# A nanobody against a bacterial zinc ribbon protein

The nanobody covers two adjoining surfaces of its target, a bacterial zinc ribbon domain-containing protein: a loop with several hydrophobic side chains, and a helix where a tyrosine sits among charged and polar residues. Every structure and binding change here is a computational prediction, not an experimental observation.

Target sequence: MGRKCQSCGMPLAKDENGGGSNKDGSTSTLYCSLCYQNGVFLHPDFSAKDMQDYCVEQLTKRGMPRFMAWIFTRGIPSLDRWKIAES

Starting nanobody: QVQLVESGGGLVQPRGSLRLSCAASGFTFRYNPMSWYRQAPGKEREMVSTILTDGTTTNYSDSVKGRFTISRDNAKNTVYLHMNSLKPEDTAVYYCNAPSFLGNPWGQGTQVTVSS

Numbering runs sequentially along each chain, without an antibody scheme. Of the nanobody's binding loops, CDR2 meets the target loop around Pro44, CDR3 meets the helix around Lys61, and CDR1 spans both surfaces. Each variant is made from, and compared with, the reference, meaning the best design so far.

## CDR1 and its neighbouring loops

The first mutation is Asn32Tyr in CDR1, where asparagine only grazes target Tyr54 and Gln58. With it in place, the binder is predicted to outbind the starting design. Tyr32 rests against target Tyr54 and hydrogen-bonds to Glu57 and Gln58, so its longer reach probably helps. This variant becomes the reference.

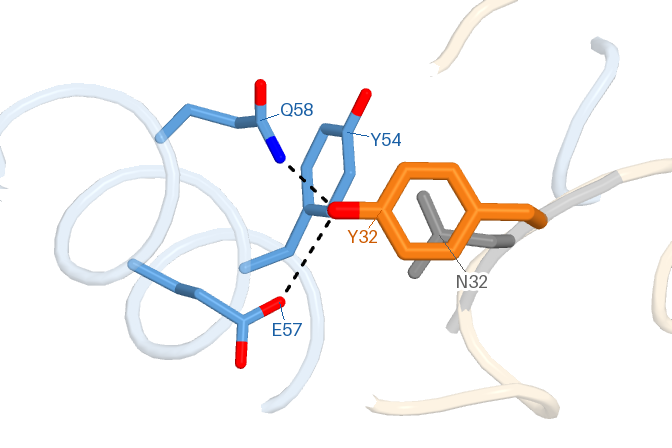
Asn32Tyr beside target Tyr54, Glu57 and Gln58, with the old side chain gray, the new one orange and target residues blue. Each close-up shows one of several predicted models, with close polar atoms joined by dashes; only those that persist from model to model count as bonds in the text.

Ser100Asp and Phe101Trp alter CDR3, where serine brushes target Tyr54 and phenylalanine lies against Lys61. The pair seems not to matter for predicted binding and is dropped. Both new side chains only skim the target, suggesting that the added charge and bulk find no partner.

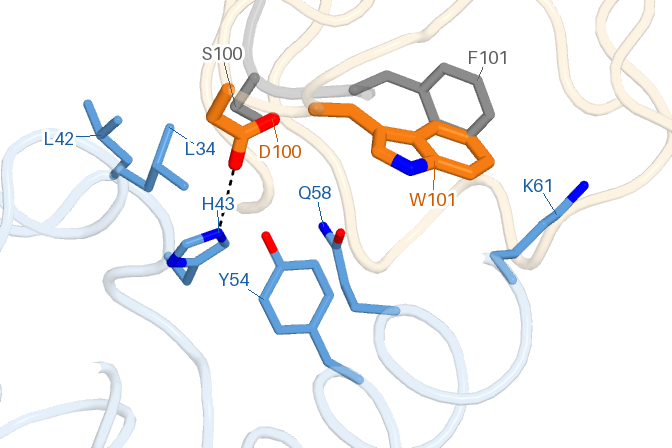
Ser100Asp and Phe101Trp with target residues including Leu34, Tyr54, Gln58 and Lys61.

Gly26Gln replaces a CDR1 glycine grazing target Lys61, and Leu52Met a CDR2 leucine nestled against Leu42 and Pro44. The variant behaves as a compromised binder in the prediction and is discarded. No reliable bound arrangement emerges, so contacts cannot explain the loss.

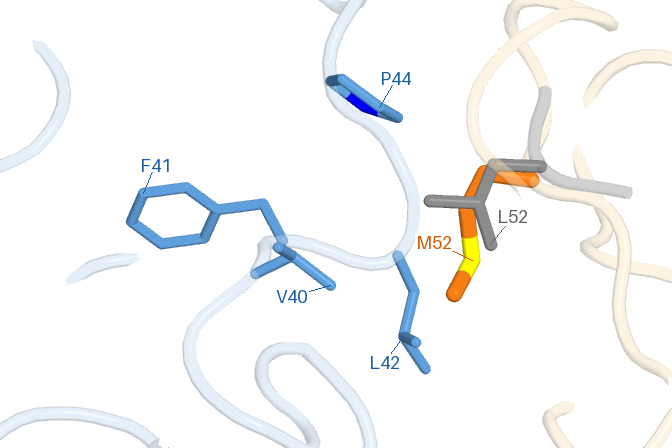
Leu52Met with target Val40, Phe41, Leu42 and Pro44.

Tyr32Phe removes the hydroxyl bonded to target Glu57 and Gln58, while Leu102Tyr replaces a CDR3 leucine touching Arg62. Compared with the reference, they produce equivalent computed binding, and neither stays. Phe32 contacts target Tyr54 and Gln58; Tyr102 covers Lys61 and Arg62 and adds a backbone hydrogen bond with Gln58. Losses and gains may cancel.

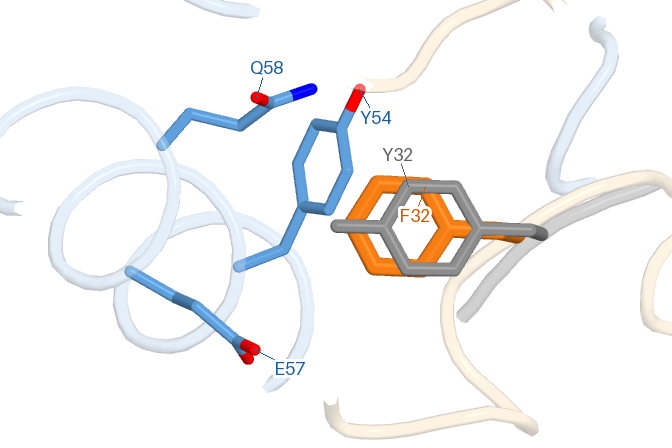
Tyr32Phe with target Tyr54, Glu57 and Gln58.

Tyr32Ser removes the whole ring from target Tyr54, Glu57 and Gln58. The change seems to do nothing to predicted binding, and tyrosine stays. Serine makes no lasting contact, but binder Gly26 and Thr28 gain backbone hydrogen bonds with the helix, which may compensate.

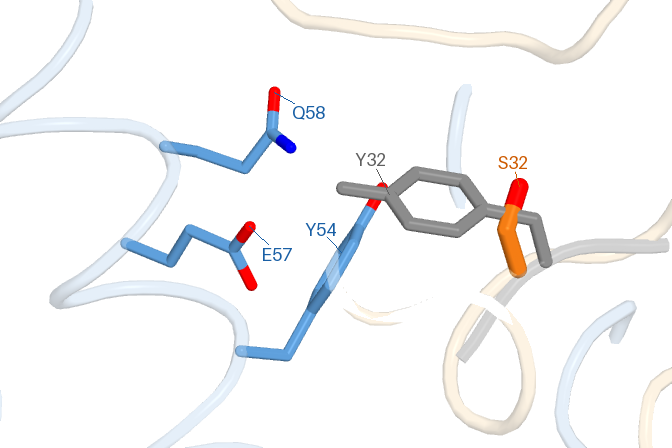
Tyr32Ser with target Tyr54, Glu57 and Gln58.

## Along the target helix

Tyr31Phe comes with Leu102Phe. The CDR1 tyrosine lies against target Phe46, Asp53, Tyr54 and Glu57, and the leucine against Arg62. With both in place, the modelled binder appears to outbind the reference. Phe31 keeps the first three contacts, while Phe102 spans target Lys61 and Arg62 and forms a backbone hydrogen bond with Gln58. A flat ring plausibly suits the long stems of lysine and arginine, though this variant cannot apportion credit. Both mutations carry forward.

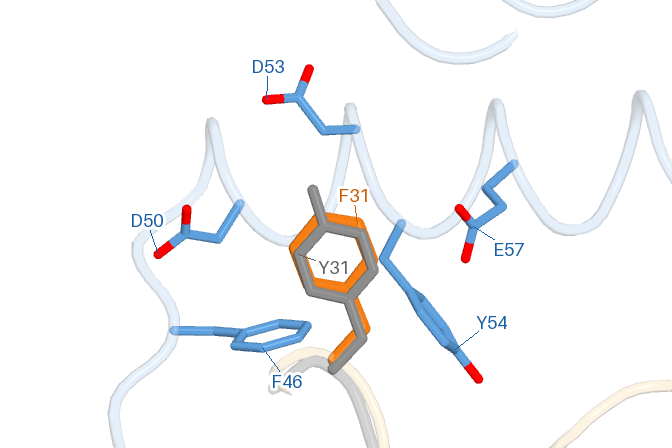
Tyr31Phe with target Phe46, Asp50, Asp53, Tyr54 and Glu57.

Asp54Thr changes a CDR2 contact with target Pro44 and Asp45, and Phe102Asp replaces the ring on Lys61 and Arg62. Together they seem to hurt predicted binding badly and are dropped. The binder cannot be placed with confidence, leaving the cause unclear, but a negative charge near those basic residues evidently does not suffice.

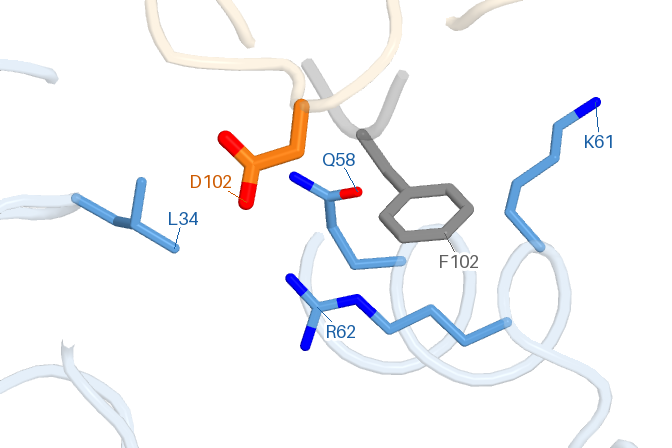
Phe102Asp laid onto the earlier design's pose, with target Leu34, Gln58, Lys61 and Arg62.

Phe101Leu shrinks the CDR3 side chain resting on target Lys61. The variant behaves as a greatly improved binder in the calculation and becomes the reference. Leucine keeps that contact, binder Gly26 gains a backbone hydrogen bond with the same lysine, and binder Thr53 meets target Phe46. A smaller hydrophobic group may let the whole nanobody seat better.

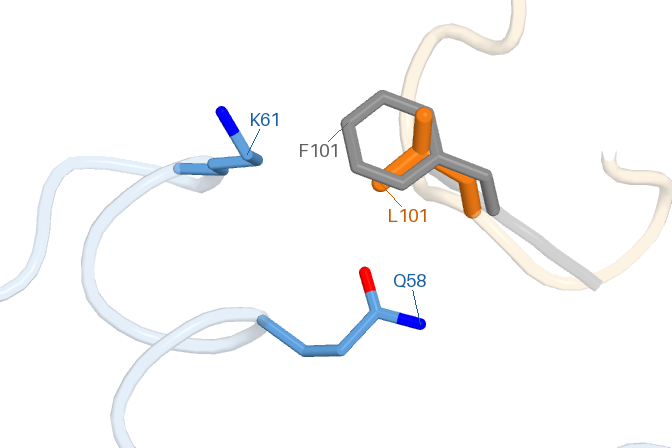
Phe101Leu with target Gln58 and Lys61.

Gly26Arg and Leu101Ala alter two partners of target Lys61. Against the reference, they produce looser predicted binding and are set aside. Arg26 merely brushes the lysine, Ala101 leaves it, and binder Thr28 and Tyr32 lose helix contacts. Alanine may be too short, or arginine repelled by the lysine.

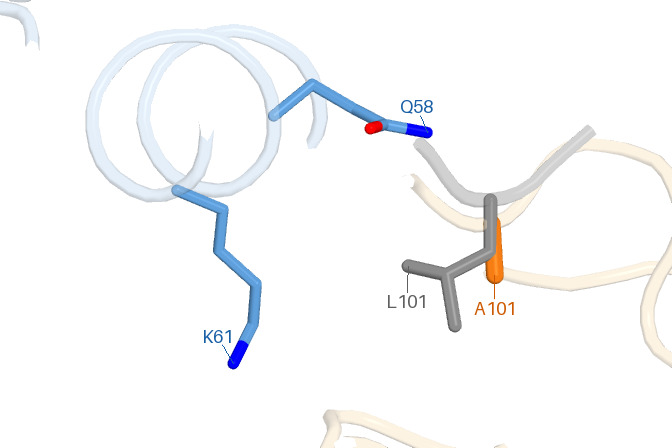
Leu101Ala with target Gln58 and Lys61.

Phe102Gln swaps the ring on target Lys61 and Arg62 for an amide. The change seems to hurt greatly in the prediction, so phenylalanine stays. Glutamine hydrogen-bonds to Arg62 but gives up the packing and the backbone bond with Gln58. A polar bond, competing with water, is probably a poor trade for nonpolar surface.

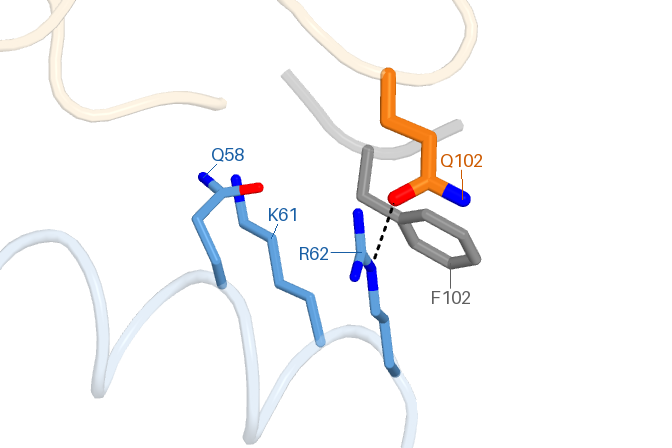
Phe102Gln with target Gln58, Lys61 and Arg62.

Phe102Ile replaces the same ring with a branched hydrocarbon. With it in place, the binder is expected to underperform the reference, which stands. Isoleucine retains the backbone bond and touches target Gln58 and Arg62 but misses Lys61, suggesting that breadth matters alongside hydrophobicity.

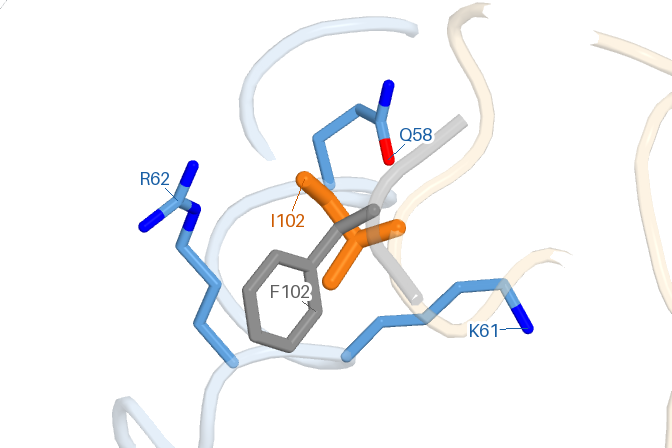
Phe102Ile with target Gln58, Lys61 and Arg62.

Tyr32Val removes the ring now lying against target Tyr54, Glu57 and Gln58. It seems to hurt computed binding severely and is dropped. Valine has no stable contact, and binder Thr28, Leu101 and Phe102 also lose interactions. Since serine is tolerated in an earlier reference, ring loss alone is an incomplete explanation; valine's branching or the intervening mutations may matter.

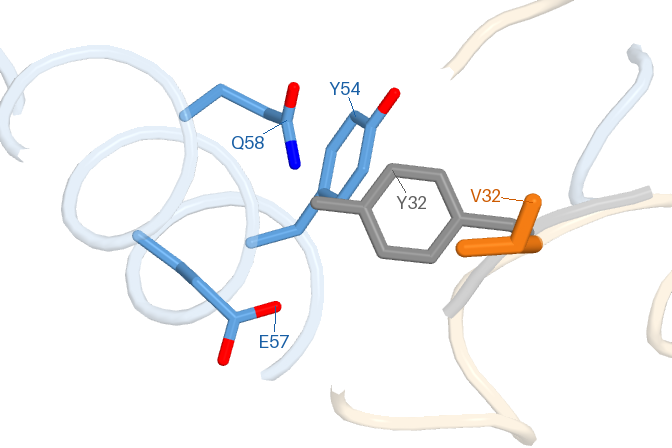
Tyr32Val with target Tyr54, Glu57 and Gln58.

## CDR2 and the target loop

Asp54Thr now comes alone, replacing the aspartate against target Pro44 and Asp45. The variant behaves as a weaker binder in the model and is not kept. Threonine retains only Asp45, and binder Thr53 loses target Phe46. Aspartate's shape may fit this loop despite the neighbouring negative charge.

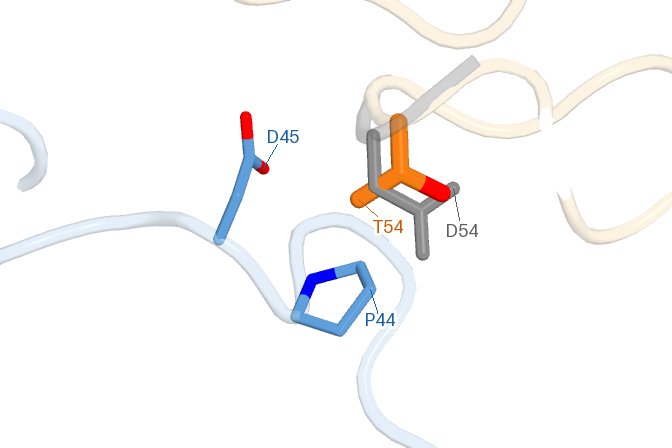
Asp54Thr with target Pro44 and Asp45.

Thr53Ile changes a residue that touches target His43 and Phe46 and hydrogen-bonds to Asp45. Compared with the reference, it produces far looser predicted binding and is discarded. There is no dependable pose to inspect, but the missing hydroxyl and extra bulk are plausible causes.

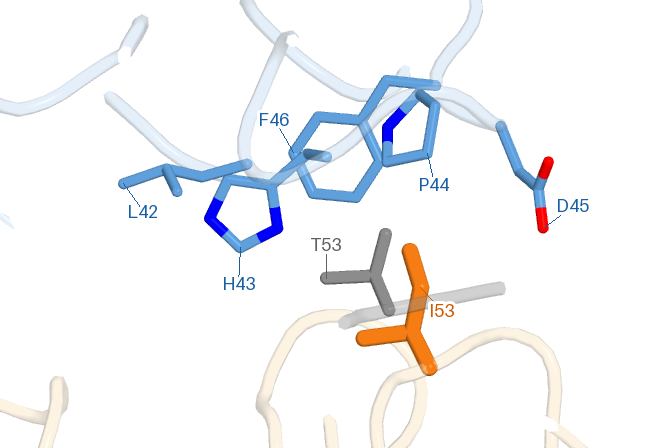
Thr53Ile with target Leu42, His43, Pro44, Asp45 and Phe46.

## The rim and centre of the interface

Gly26Ala adds a methyl group where the binder makes a backbone hydrogen bond with target Lys61. The change seems to do nothing in the model, and glycine stays. The bond survives, presumably because it needs no side chain and a methyl fits.

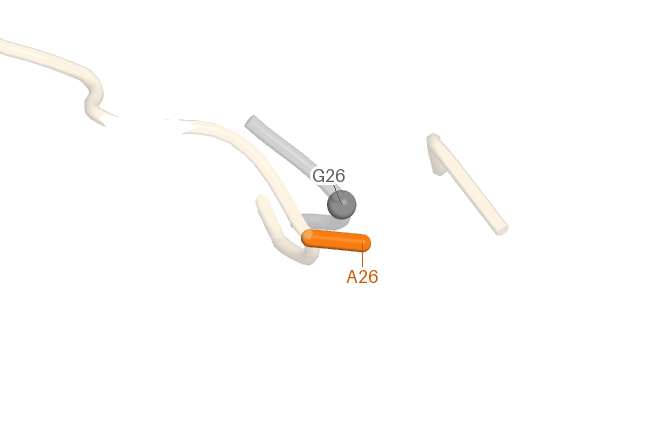
Gly26Ala, with no target residue near enough to draw.

Arg30Tyr replaces the CDR1 arginine that forms a salt bridge with target Asp50. With it in place, the binder is predicted to fall far short of the reference, so arginine stays. Tyrosine only grazes target Phe46, and losing the charge pair is the likely cost.

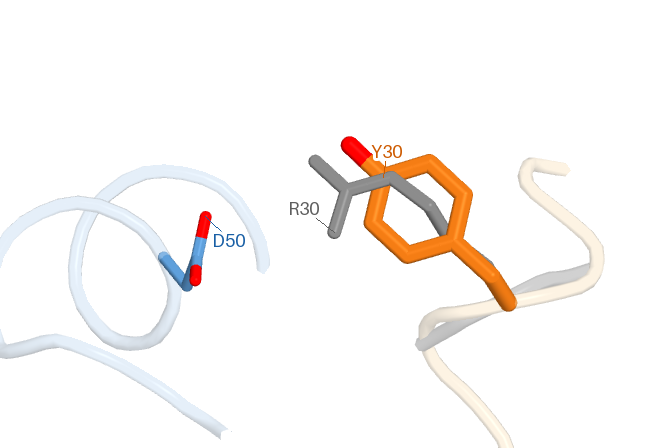
Arg30Tyr with target Asp50.

Tyr32Asn and Phe102Leu restore the starting residues, removing one ring from target Tyr54, Glu57 and Gln58 and another from Lys61 and Arg62. The pair seems to hurt predicted binding greatly and is dropped. Asn32 scarcely reaches target Tyr54, Leu102 holds only Arg62, and binder Gly26, Thr28 and Leu101 lose contacts, suggesting that the helix interactions support one another.

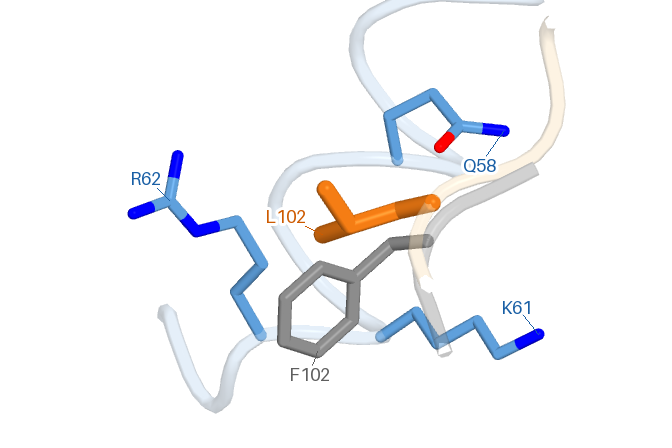
Phe102Leu with target Gln58, Lys61 and Arg62.

Thr57Ile changes a CDR2 residue skimming target Pro44, while Phe102Gln again takes the ring off Lys61 and Arg62. The variant behaves as a badly compromised binder in the calculation and is set aside. Binder Ile57 finds no steady partner, and Gln102 engages only target Arg62. Given its effect alone, Phe102Gln could account for the loss.

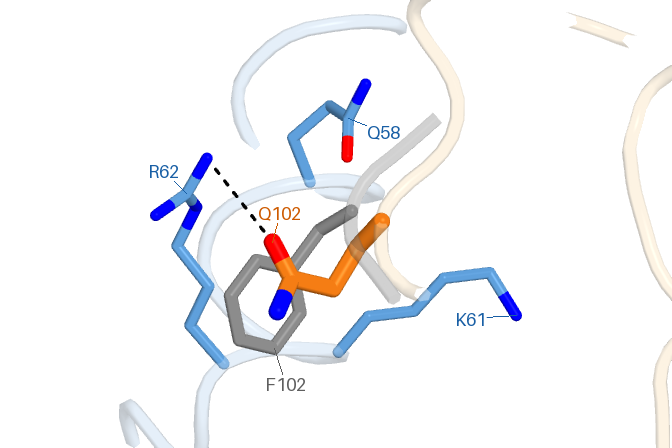
Phe102Gln with target Gln58, Lys61 and Arg62.

Phe31Trp enlarges the ring among target Phe46, Asp53 and Tyr54. Compared with the reference, it produces much looser modelled binding and is rejected. Tryptophan keeps those contacts and adds Glu57, but binder Thr28 loses its backbone bond there and Tyr32 its packing with Glu57 and Gln58. The larger ring probably displaces its neighbours.

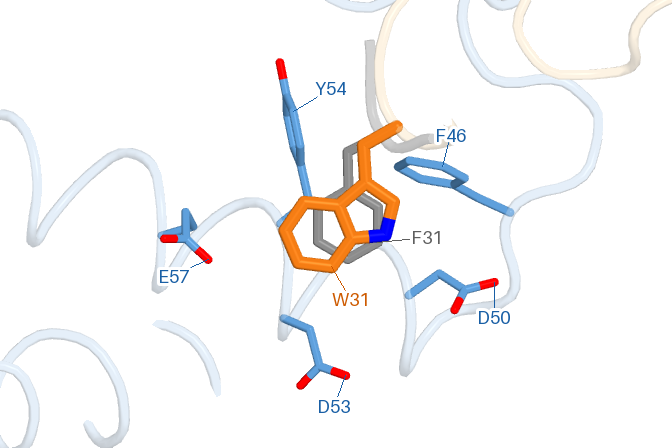
Phe31Trp with target Phe46, Asp50, Asp53, Tyr54 and Glu57.

## The whole interface

The best design carries Tyr31Phe, Asn32Tyr, Phe101Leu and Leu102Phe. It is predicted to bind far better than the start, with moderate confidence in the modelled interface.

Final sequence: QVQLVESGGGLVQPRGSLRLSCAASGFTFRFYPMSWYRQAPGKEREMVSTILTDGTTTNYSDSVKGRFTISRDNAKNTVYLHMNSLKPEDTAVYYCNAPSLFGNPWGQGTQVTVSS

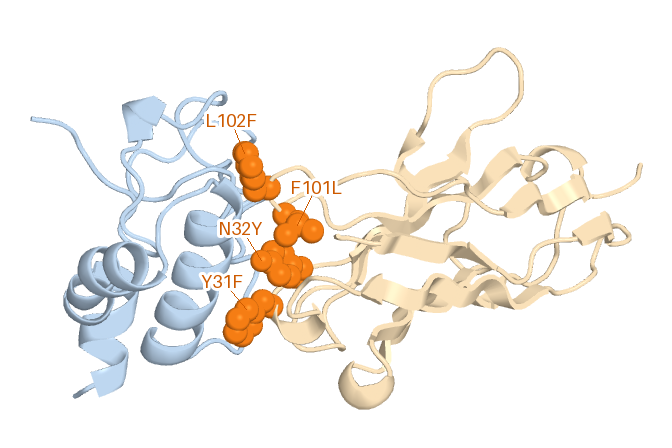
The final complex, with the target pale blue, the binder pale orange and side chains that differ from the start as orange spheres.

Along the target helix, the predictions favor binder rings at Phe31, Tyr32 and Phe102, a medium hydrophobic side chain at Leu101, and the positive charge of Arg30 opposite target Asp50. Against the target loop, they favor keeping the binder's small hydroxyl-bearing Thr53, its Asp54 and, less certainly, its hydrophobic Leu52. Binder position 26 accepts glycine or alanine.

They disfavor tryptophan at binder position 31, valine at 32, isoleucine at 53, and glutamine or a smaller aliphatic residue at 102. Above all, they favor side chains that fit while leaving their neighbours' contacts intact.